# Fitting a helical minibinder to a Ruegeria HPt domain

The site on this HPt domain-containing protein from Ruegeria poses a mixed chemical problem. Its helices display aromatic and aliphatic side chains among many lysines and arginines, so a binder has to cover greasy surface while leaving the charged groups either water or a suitable partner.

Target sequence: MTQTPENIQIYERKLQILRQKFIEGLHTRILTLEQYAIEFRTGENNHEVLDAIRRECHKLAGVAASFGFPDIGSRASEIDTAITSGTMTRDGVSESLEDLMNEMEDLLDNAQTNS

The starting design is a 71-residue minibinder that meets the site with two helices: NLVQFIFKMLDIIEEMFEALDKAAEEEKEEKKEGDEEEEEEAEEEEALYDKLVRALNVLQRAFRELLAANQ

Predicted complex (target, then binder):
């Protein structure tokens, strides 16, 4: 008697609460990434802005994948890796970041429009 | 036992989420403590996300084990 259907239901409910917190936090992450994207486009080779972008993508990648958003997770991981390895062009960073933000906005729109 | 381990891991993960929320609120209020402090906070936050992801992976494995035992 070490487990019950009730324990499974409690686990699933708690995990769903955490996933919802992640979804609710996406708006703030989008605003942060948008600000960095603007700074990146208007500045020269700004290593501080690139590192900030990488760090946000790193944080996002693992959590998004864990909560069942693999497209967001993979894109964020791609940007993190490309910045770390220095293999992405300036246009590539801007394009990938815009794609990531669009995917995050799509998730938010789906969560908000379902009533 | 496995059920106790799972719910203990959930408690830890919930605490990590609270720590992340608190860090975000403090950054909004204290955003001018200097470059060294700002960089240190950013590194700490990133490390906490790494721990959170590892904890979530451990939890998922334990839960799959629980489901298999429920056969």
């Amino acid at each position: 008697m070490t487990q019950t259907p009730e324990n499974i239901q409690i686990y699933e409910r708690k995990l769903q609460i955490l996933r919802q917190k992640f979804i609710e936090g996406l708006h703030t992450r989008i605003l942060t990434l948008e600000q960095y994207a603007i700074e990146f486009r208007t500045g020269e080779n700004n290593h501080e802005v690139l590192d900030a972008i990488r760090r946000e993508c790193h944080k996002l990648a693992g959590v998004a994948a864990s909560f069942g958003f693999p497209d967001i997770g993979s894109r964020a991981s791609e940007i993190d890796t490309a910045i770390t390895s220095g293999t992405m062009t300036r246009d590539g960073v801007s394009e990938s970041l815009e794609d990531l933000m669009n995917e995050m906005e799509d998730l938010l729109d789906n969560a908000q429009t379902n009533s | 036992n496995l059920v106790q381990f799972i719910f203990k891991m959930l408690d830890i993960i919930e605490e990590m989420f609270e720590a992340l929320d608190k860090a975000a609120e403090e950054e909004k209020e204290e955003k001018k403590e200097g470059d060294e402090e700002e960089e240190e906070e950013a590194e700490e936050e990133e490390a906490l996300y790494d721990k959170l992801v590892r904890a979530l992976n451990v939890l998922q494995r334990a839960f799959r084990e629980l489901l298999a035992a429920n056969q």

All structures and effects on binding described here come from computation, with none measured by experiment. Each step mutates the parent sequence, meaning the best design so far, and is compared with it. Mutations are always in the binder, and target residues are identified as such.

## The first helix and the basic patch

The first step, A24N, is predicted to strengthen binding. Alanine has no lasting contact here, whereas the longer, polar asparagine reaches target R29. Binder F17 also settles against target K21 and F22, so the benefit may extend beyond the mutated residue. A24N enters the parent sequence.

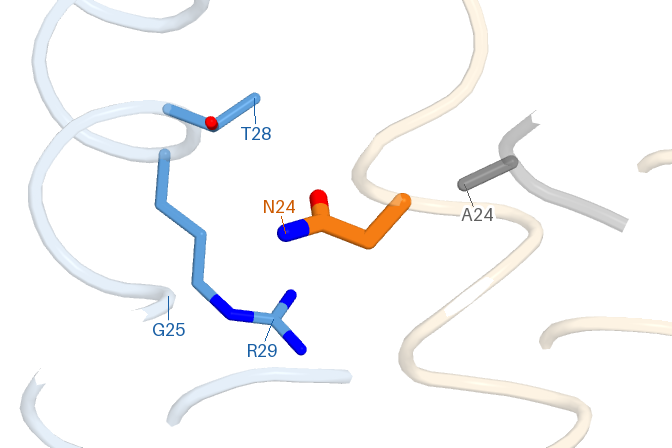
A24N near target G25, T28 and R29, with the old side chain gray, the new one orange and target residues blue. In every panel, a dashed line is a polar contact in that particular model; some don't hold up in repeat predictions, and the text doesn't count them.

K28V leaves predicted binding essentially unchanged. Neither lysine nor valine engages the target steadily from this spot on the first helix, and the mutation is set aside.

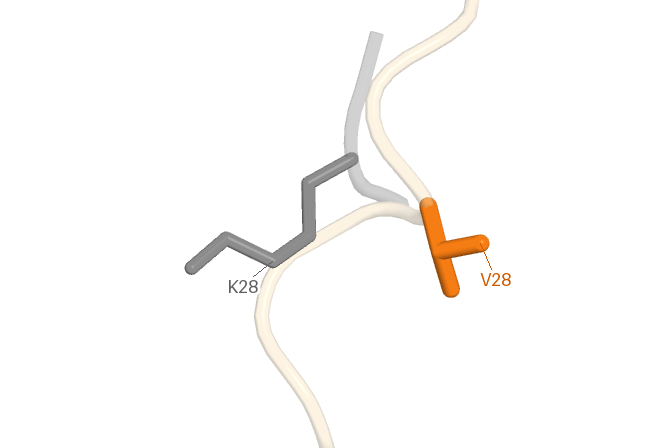
K28V, with no target residue near enough to draw.

Pairing K28V with E43D, on the second helix, is also predicted to make little difference. Valine now touches target T28, and aspartate forms a salt bridge with target R55, which the glutamate only grazed. However, binder E46 stops resting against that arginine and binder Q60 loses its hydrogen bond to the target backbone. Gains and losses may cancel, and the parent stands.

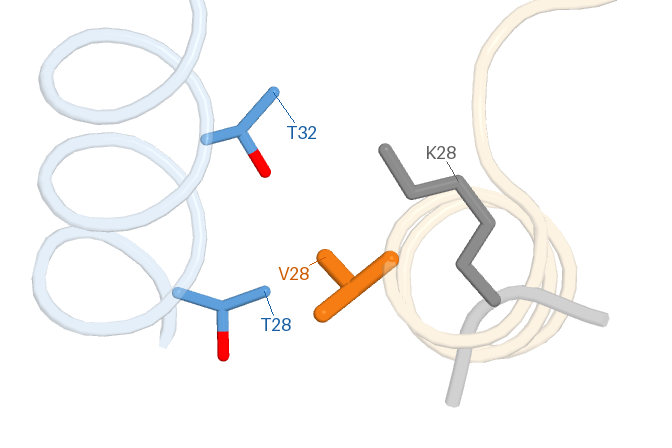
K28V near target T28 and T32, with the old binder laid onto the new pose.

Together, E45D, E46D, L59K and F63D are predicted to weaken binding greatly and are discarded. Shortening binder E45 costs its salt bridge to target K59, while position 46 keeps target R55 and trades target R54 for K59. Farther along the second helix, charged groups hydrogen-bond to target Y11 where leucine and phenylalanine lay against it, and position 63 no longer covers target I8. Charges are costly to take out of water, which may contribute, but the four effects cannot be separated.

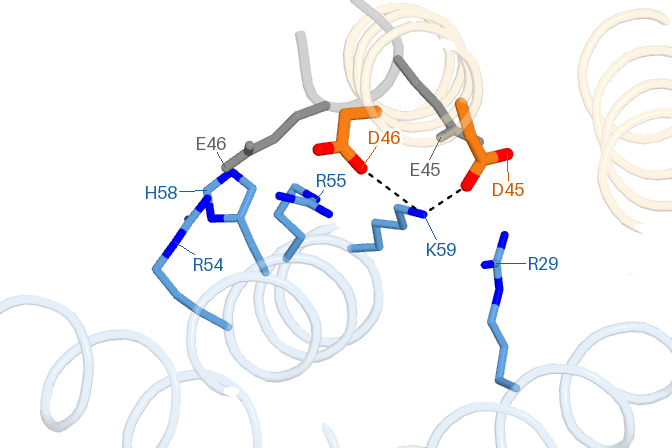
E46D and E45D among target R29, R54, R55, H58 and K59.

## The rim and the central tyrosine

K31Y with Q60I is predicted to diminish binding. Tyrosine brings an idle first-helix position into contact with target E48 and A52. Isoleucine, however, cannot reproduce the glutamine's hydrogen bond to the backbone of target S66, and only skims the surface. Neither mutation is kept at this step.

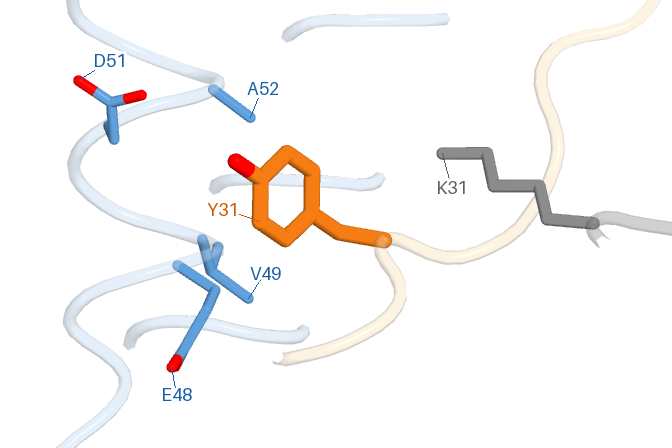
K31Y near target E48, V49, D51 and A52, with the old binder laid onto the new pose.

The Y49F variant is predicted to bind more weakly. This second-helix ring still lies against target R29, K59 and V63, but without its hydroxyl it cannot hydrogen-bond to the arginine. Binder N24 loses that same arginine, and binder F17 loses target F22. The hydroxyl probably helps organize this region, and tyrosine stays.

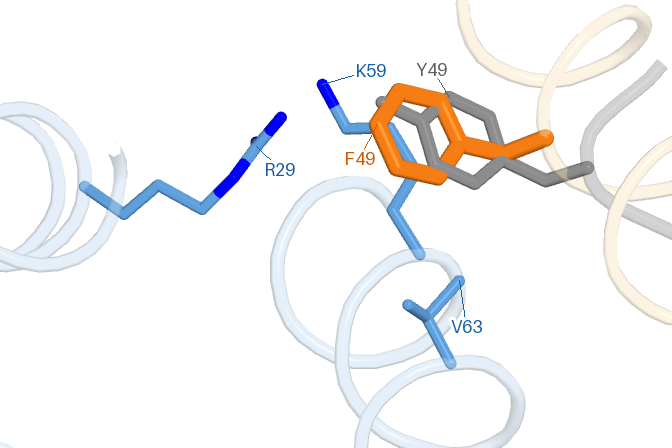
Y49F beside target R29, K59 and V63.

K31Y alone has no appreciable effect on predicted binding and is not adopted. The ring reaches only target E48, apparently too small a gain to matter. This result suggests that Q60I was the liability in the earlier pair.

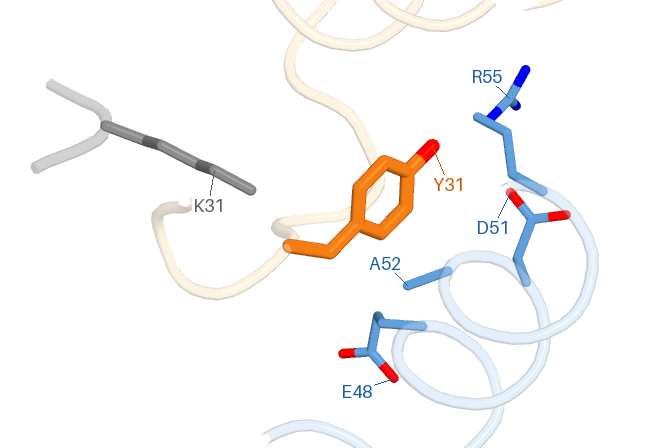
K31Y near target E48, D51, A52 and R55, with the old binder laid onto the new pose.

Combining K28V, K31Y, E39K and E43D is predicted to stabilize the complex. The tyrosine now nestles among target Y36, V49 and A52 and hydrogen-bonds to the target's E39, using both ring and hydroxyl. Valine meets target T32, and aspartate pairs with target R55.

Binder position 39 has no steady contact in either parent or variant, although it paired with target R55 in the starting model. E39K is the only previously untried ingredient, but it is never tested alone, so the gain belongs to the set. All four mutations join the parent sequence.

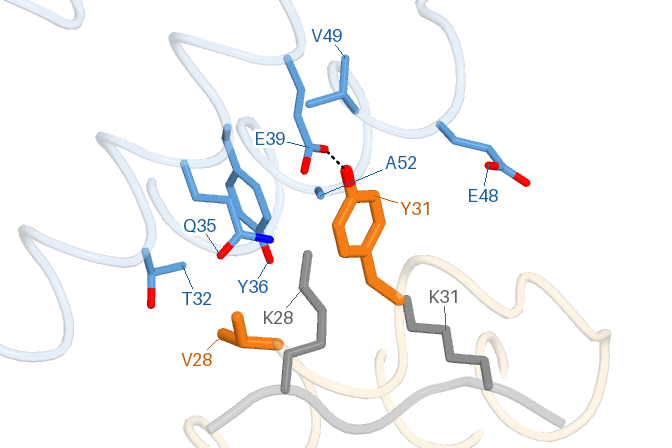
K31Y and K28V with target T32, Q35, Y36, E39, E48, V49 and A52, the old binder laid onto the new pose.

The charge reversal E27K is predicted to weaken binding. This first-helix glutamate forms a salt bridge with target K59, whereas lysine finds no partner, plausibly because like charges repel. Binder I13 and F17 also lose packing, and the glutamate is retained.

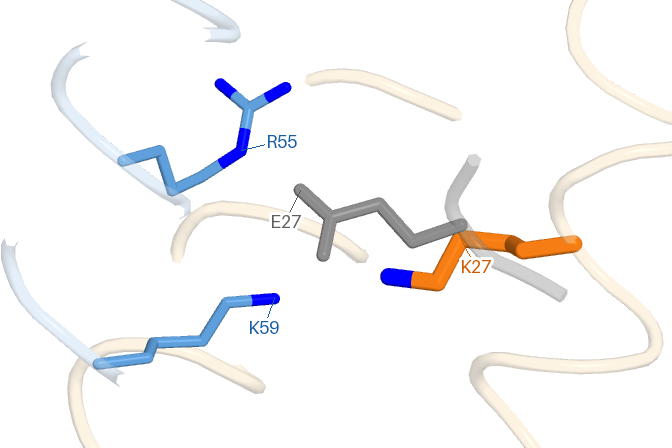
E27K near target R55 and K59.

## The outer face and the helix ends

With R61A, predicted binding stays about level. Neither side chain at this second-helix position holds on to the target, so there is probably little to lose by trimming it. The parent is unchanged.

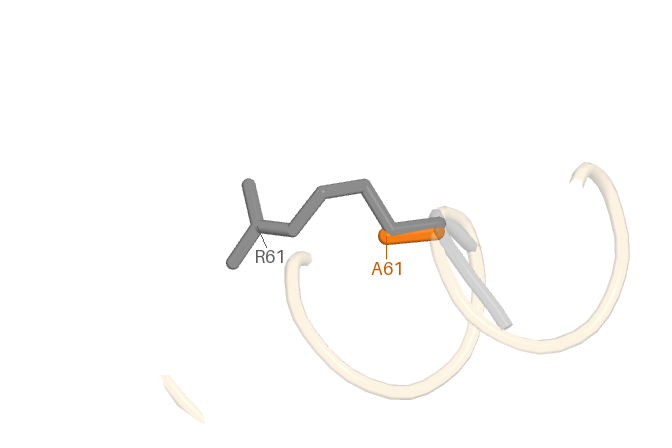
R61A, with no target residue close enough to show.

L2T and L67A, near opposite ends of the chain, are together predicted to destabilize the complex. Position 2 has no regular partner before or after. Binder L67 rests against target Q3 and I8, while alanine scarcely reaches the latter. That lost coverage is the likelier cause, though it is not isolated, and both mutations are dropped.

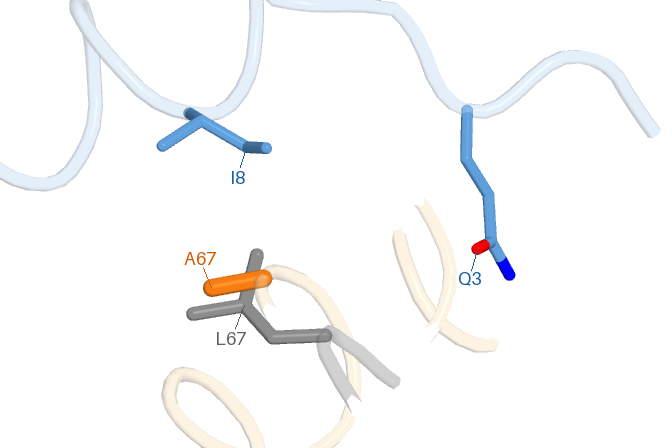
L67A beside target Q3 and I8.

The set I13K, D21W, E25D and L66I is predicted to diminish binding severely and is rejected. In the parent, these positions respectively touch target L18, form a salt bridge with target R29, and meet target T28 and Q3. The variant cannot be placed reliably on the target, so its contacts are unknown. Putting a charge against leucine and replacing a paired acid with a bulky ring are both plausible problems.

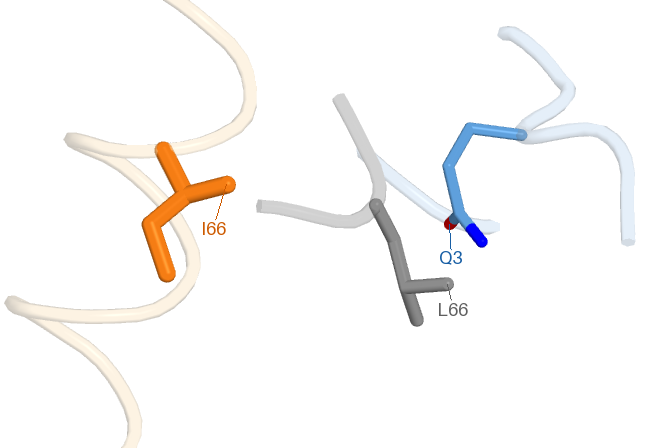
L66I near target Q3, with the variant laid onto the earlier design's pose.

## The surface around target G62 and S66

E30R with V53S is predicted to boost binding. On the second helix, valine simply leans on target G62 and V63. Serine hydrogen-bonds to the backbone of both, while its own backbone bonds to target S66. Glycine leaves the main chain accessible, which may suit a small hydroxyl-bearing neighbor.

The arginine puts a previously unengaged position near the like charge of target K59, with no obvious benefit, and binder E27 gains a hydrogen bond to target Y36. Serine offers the clearer explanation, but neither mutation is tested alone. Both are carried forward.

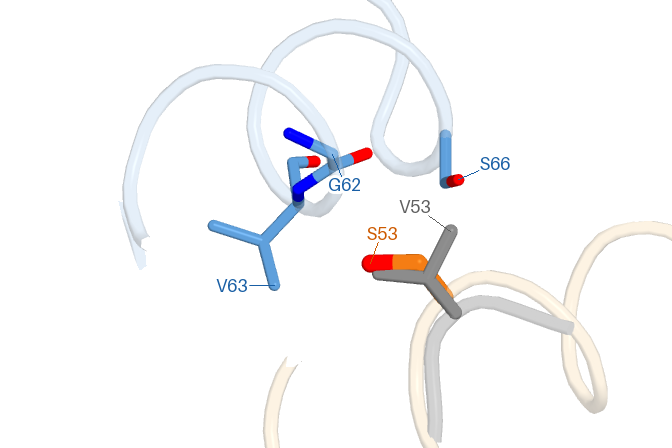
V53S against target G62, V63 and S66.

E14L with L56M is predicted to bind about as tightly as the parent, which stays in place. Leucine gives up a salt bridge to target K21 but preserves the packing against target I17, L18 and K21. Methionine covers target L18, S66 and F67, just as its predecessor does. Both positions seem to tolerate another side chain that covers the same surface.

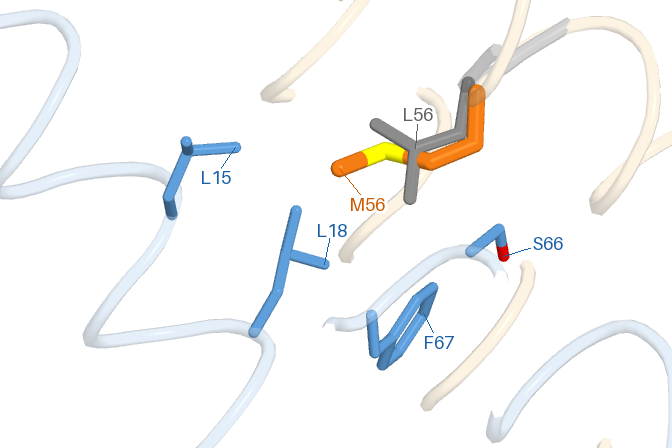
L56M among target L15, L18, S66 and F67.

## Between target Y11 and the center of the site

V3I is predicted to be roughly neutral for binding and is not kept. The larger side chain maintains contact with target N7 and adds target T2, but extra contact so near the chain ends appears to count for little.

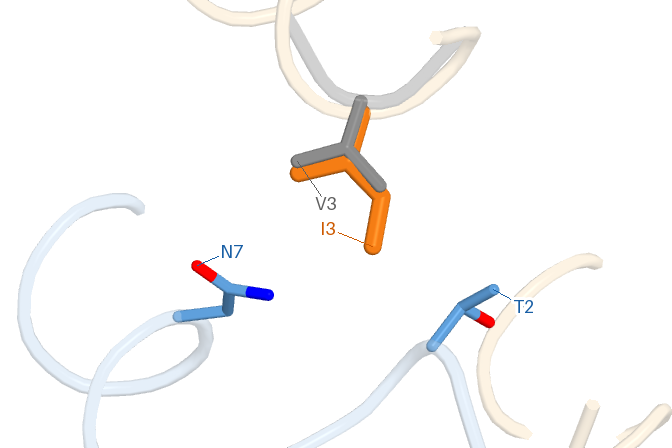
V3I near target T2 and N7.

The variant carrying N24E and F63Y is predicted to bind far more weakly. Glutamate turns a simple contact with target R29 into a salt bridge, and tyrosine hydrogen-bonds to target E12, both attractive on paper. Yet the ring leaves target I8 while staying on Y11, and binder I13 and E14 lose packing. The contacts do not fully explain so large a drop, and both mutations are discarded.

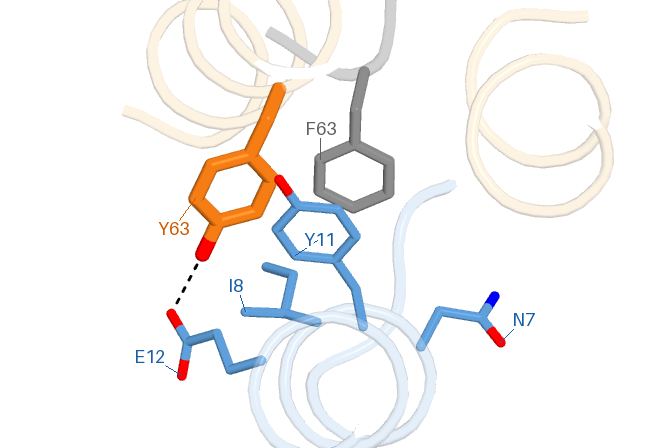
F63Y among target N7, I8, Y11 and E12.

E18D, E27V, S53V and Q60I together are predicted to destabilize the complex sharply. Aspartate preserves the salt bridge to target K21, but the other mutations remove polar links. Position 27 loses target Y36 and K59, position 53 reverts to packing alone, and position 60 gives up the backbone of target S66. These losses probably add up, and the parent is retained.

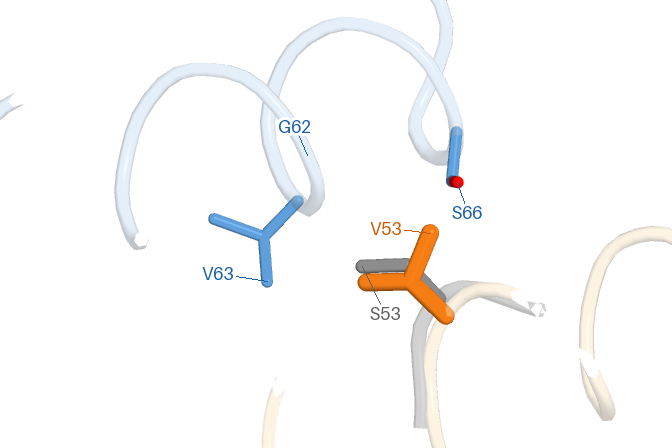
S53V against target G62, V63 and S66.

L10E with S53H is predicted to weaken binding greatly. Glutamate gains a salt bridge to target K14 but abandons the ring of target Y11, which leucine covers. Histidine still hydrogen-bonds to target G62 and S66 but loses the backbone of target V63. Charge at the first position, bulk at the second, or both could be responsible, and neither mutation is kept.

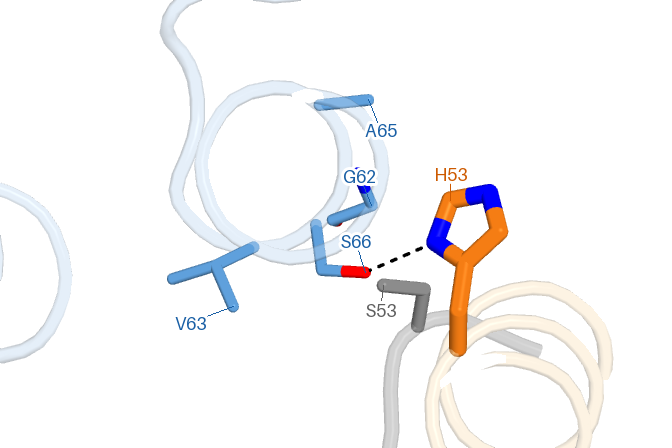
S53H near target G62, V63, A65 and S66.

L10V with D43E is predicted to diminish binding and is also left behind. Valine still touches target Y11 and K14, though with less surface to offer than leucine. Glutamate loses the salt bridge that aspartate makes with target R55. Either could matter: even conservative substitutions alter how a side chain meets its partner.

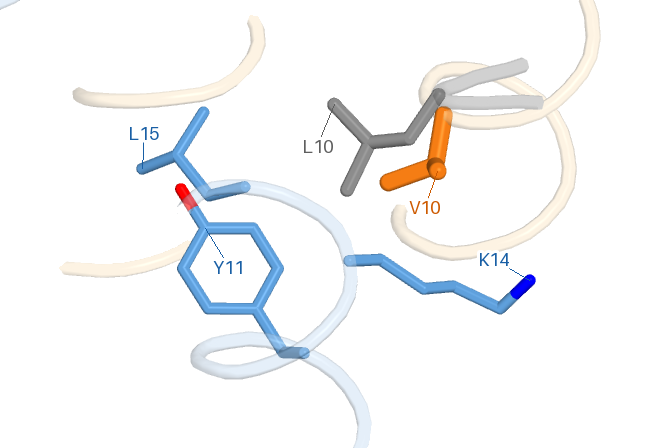
L10V beside target Y11, K14 and L15.

## The whole interface

The best design carries A24N, K28V, E30R, K31Y, E39K, E43D and V53S. It is predicted to bind far more tightly than the starting design, and its interface is modelled with confidence.

Final sequence: NLVQFIFKMLDIIEEMFEALDKANEEEVERYKEGDEEEKEEADEEEALYDKLSRALNVLQRAFRELLAANQ

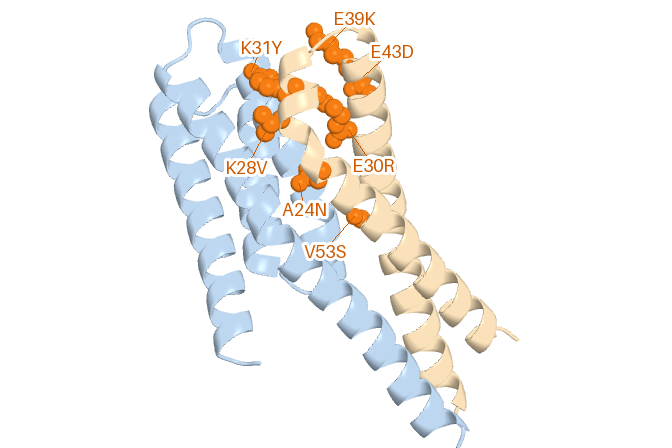
The final complex, with the target pale blue, the binder pale orange and side chains that differ from the start as orange spheres.

The predictions favor a binder that keeps the target's nonpolar stretch covered. Binder F7, L10, F63 and L67 gather around target I8 and Y11, while binder I13, F17, L52 and L56 cover the patch formed by target L18, F22 and F67.

Around the target's basic residues, the favored design places acids: binder E27 and E45 face target K59, binder D43 and E46 face target R55, and binder D21 faces target R29. Hydrogen-bonding side chains complete the center, with tyrosine at binder position 49, a small serine at 53 and glutamine at 60. At the rim, binder N24 is favored on its own, whereas V28 and Y31 are favored only as part of a combination.

The predictions argue against a positive charge at binder position 27 and against removing the hydroxyl at 49. With less certainty, because the mutations came in groups, they also disfavor charges at 10, 13 or 63, a hydroxyl on the ring at 63, a bulky residue at 53, isoleucine at 60 and a trimmed side chain at 67. A new salt bridge or hydrogen bond appears to be a poor trade here when it comes at the cost of established nonpolar packing.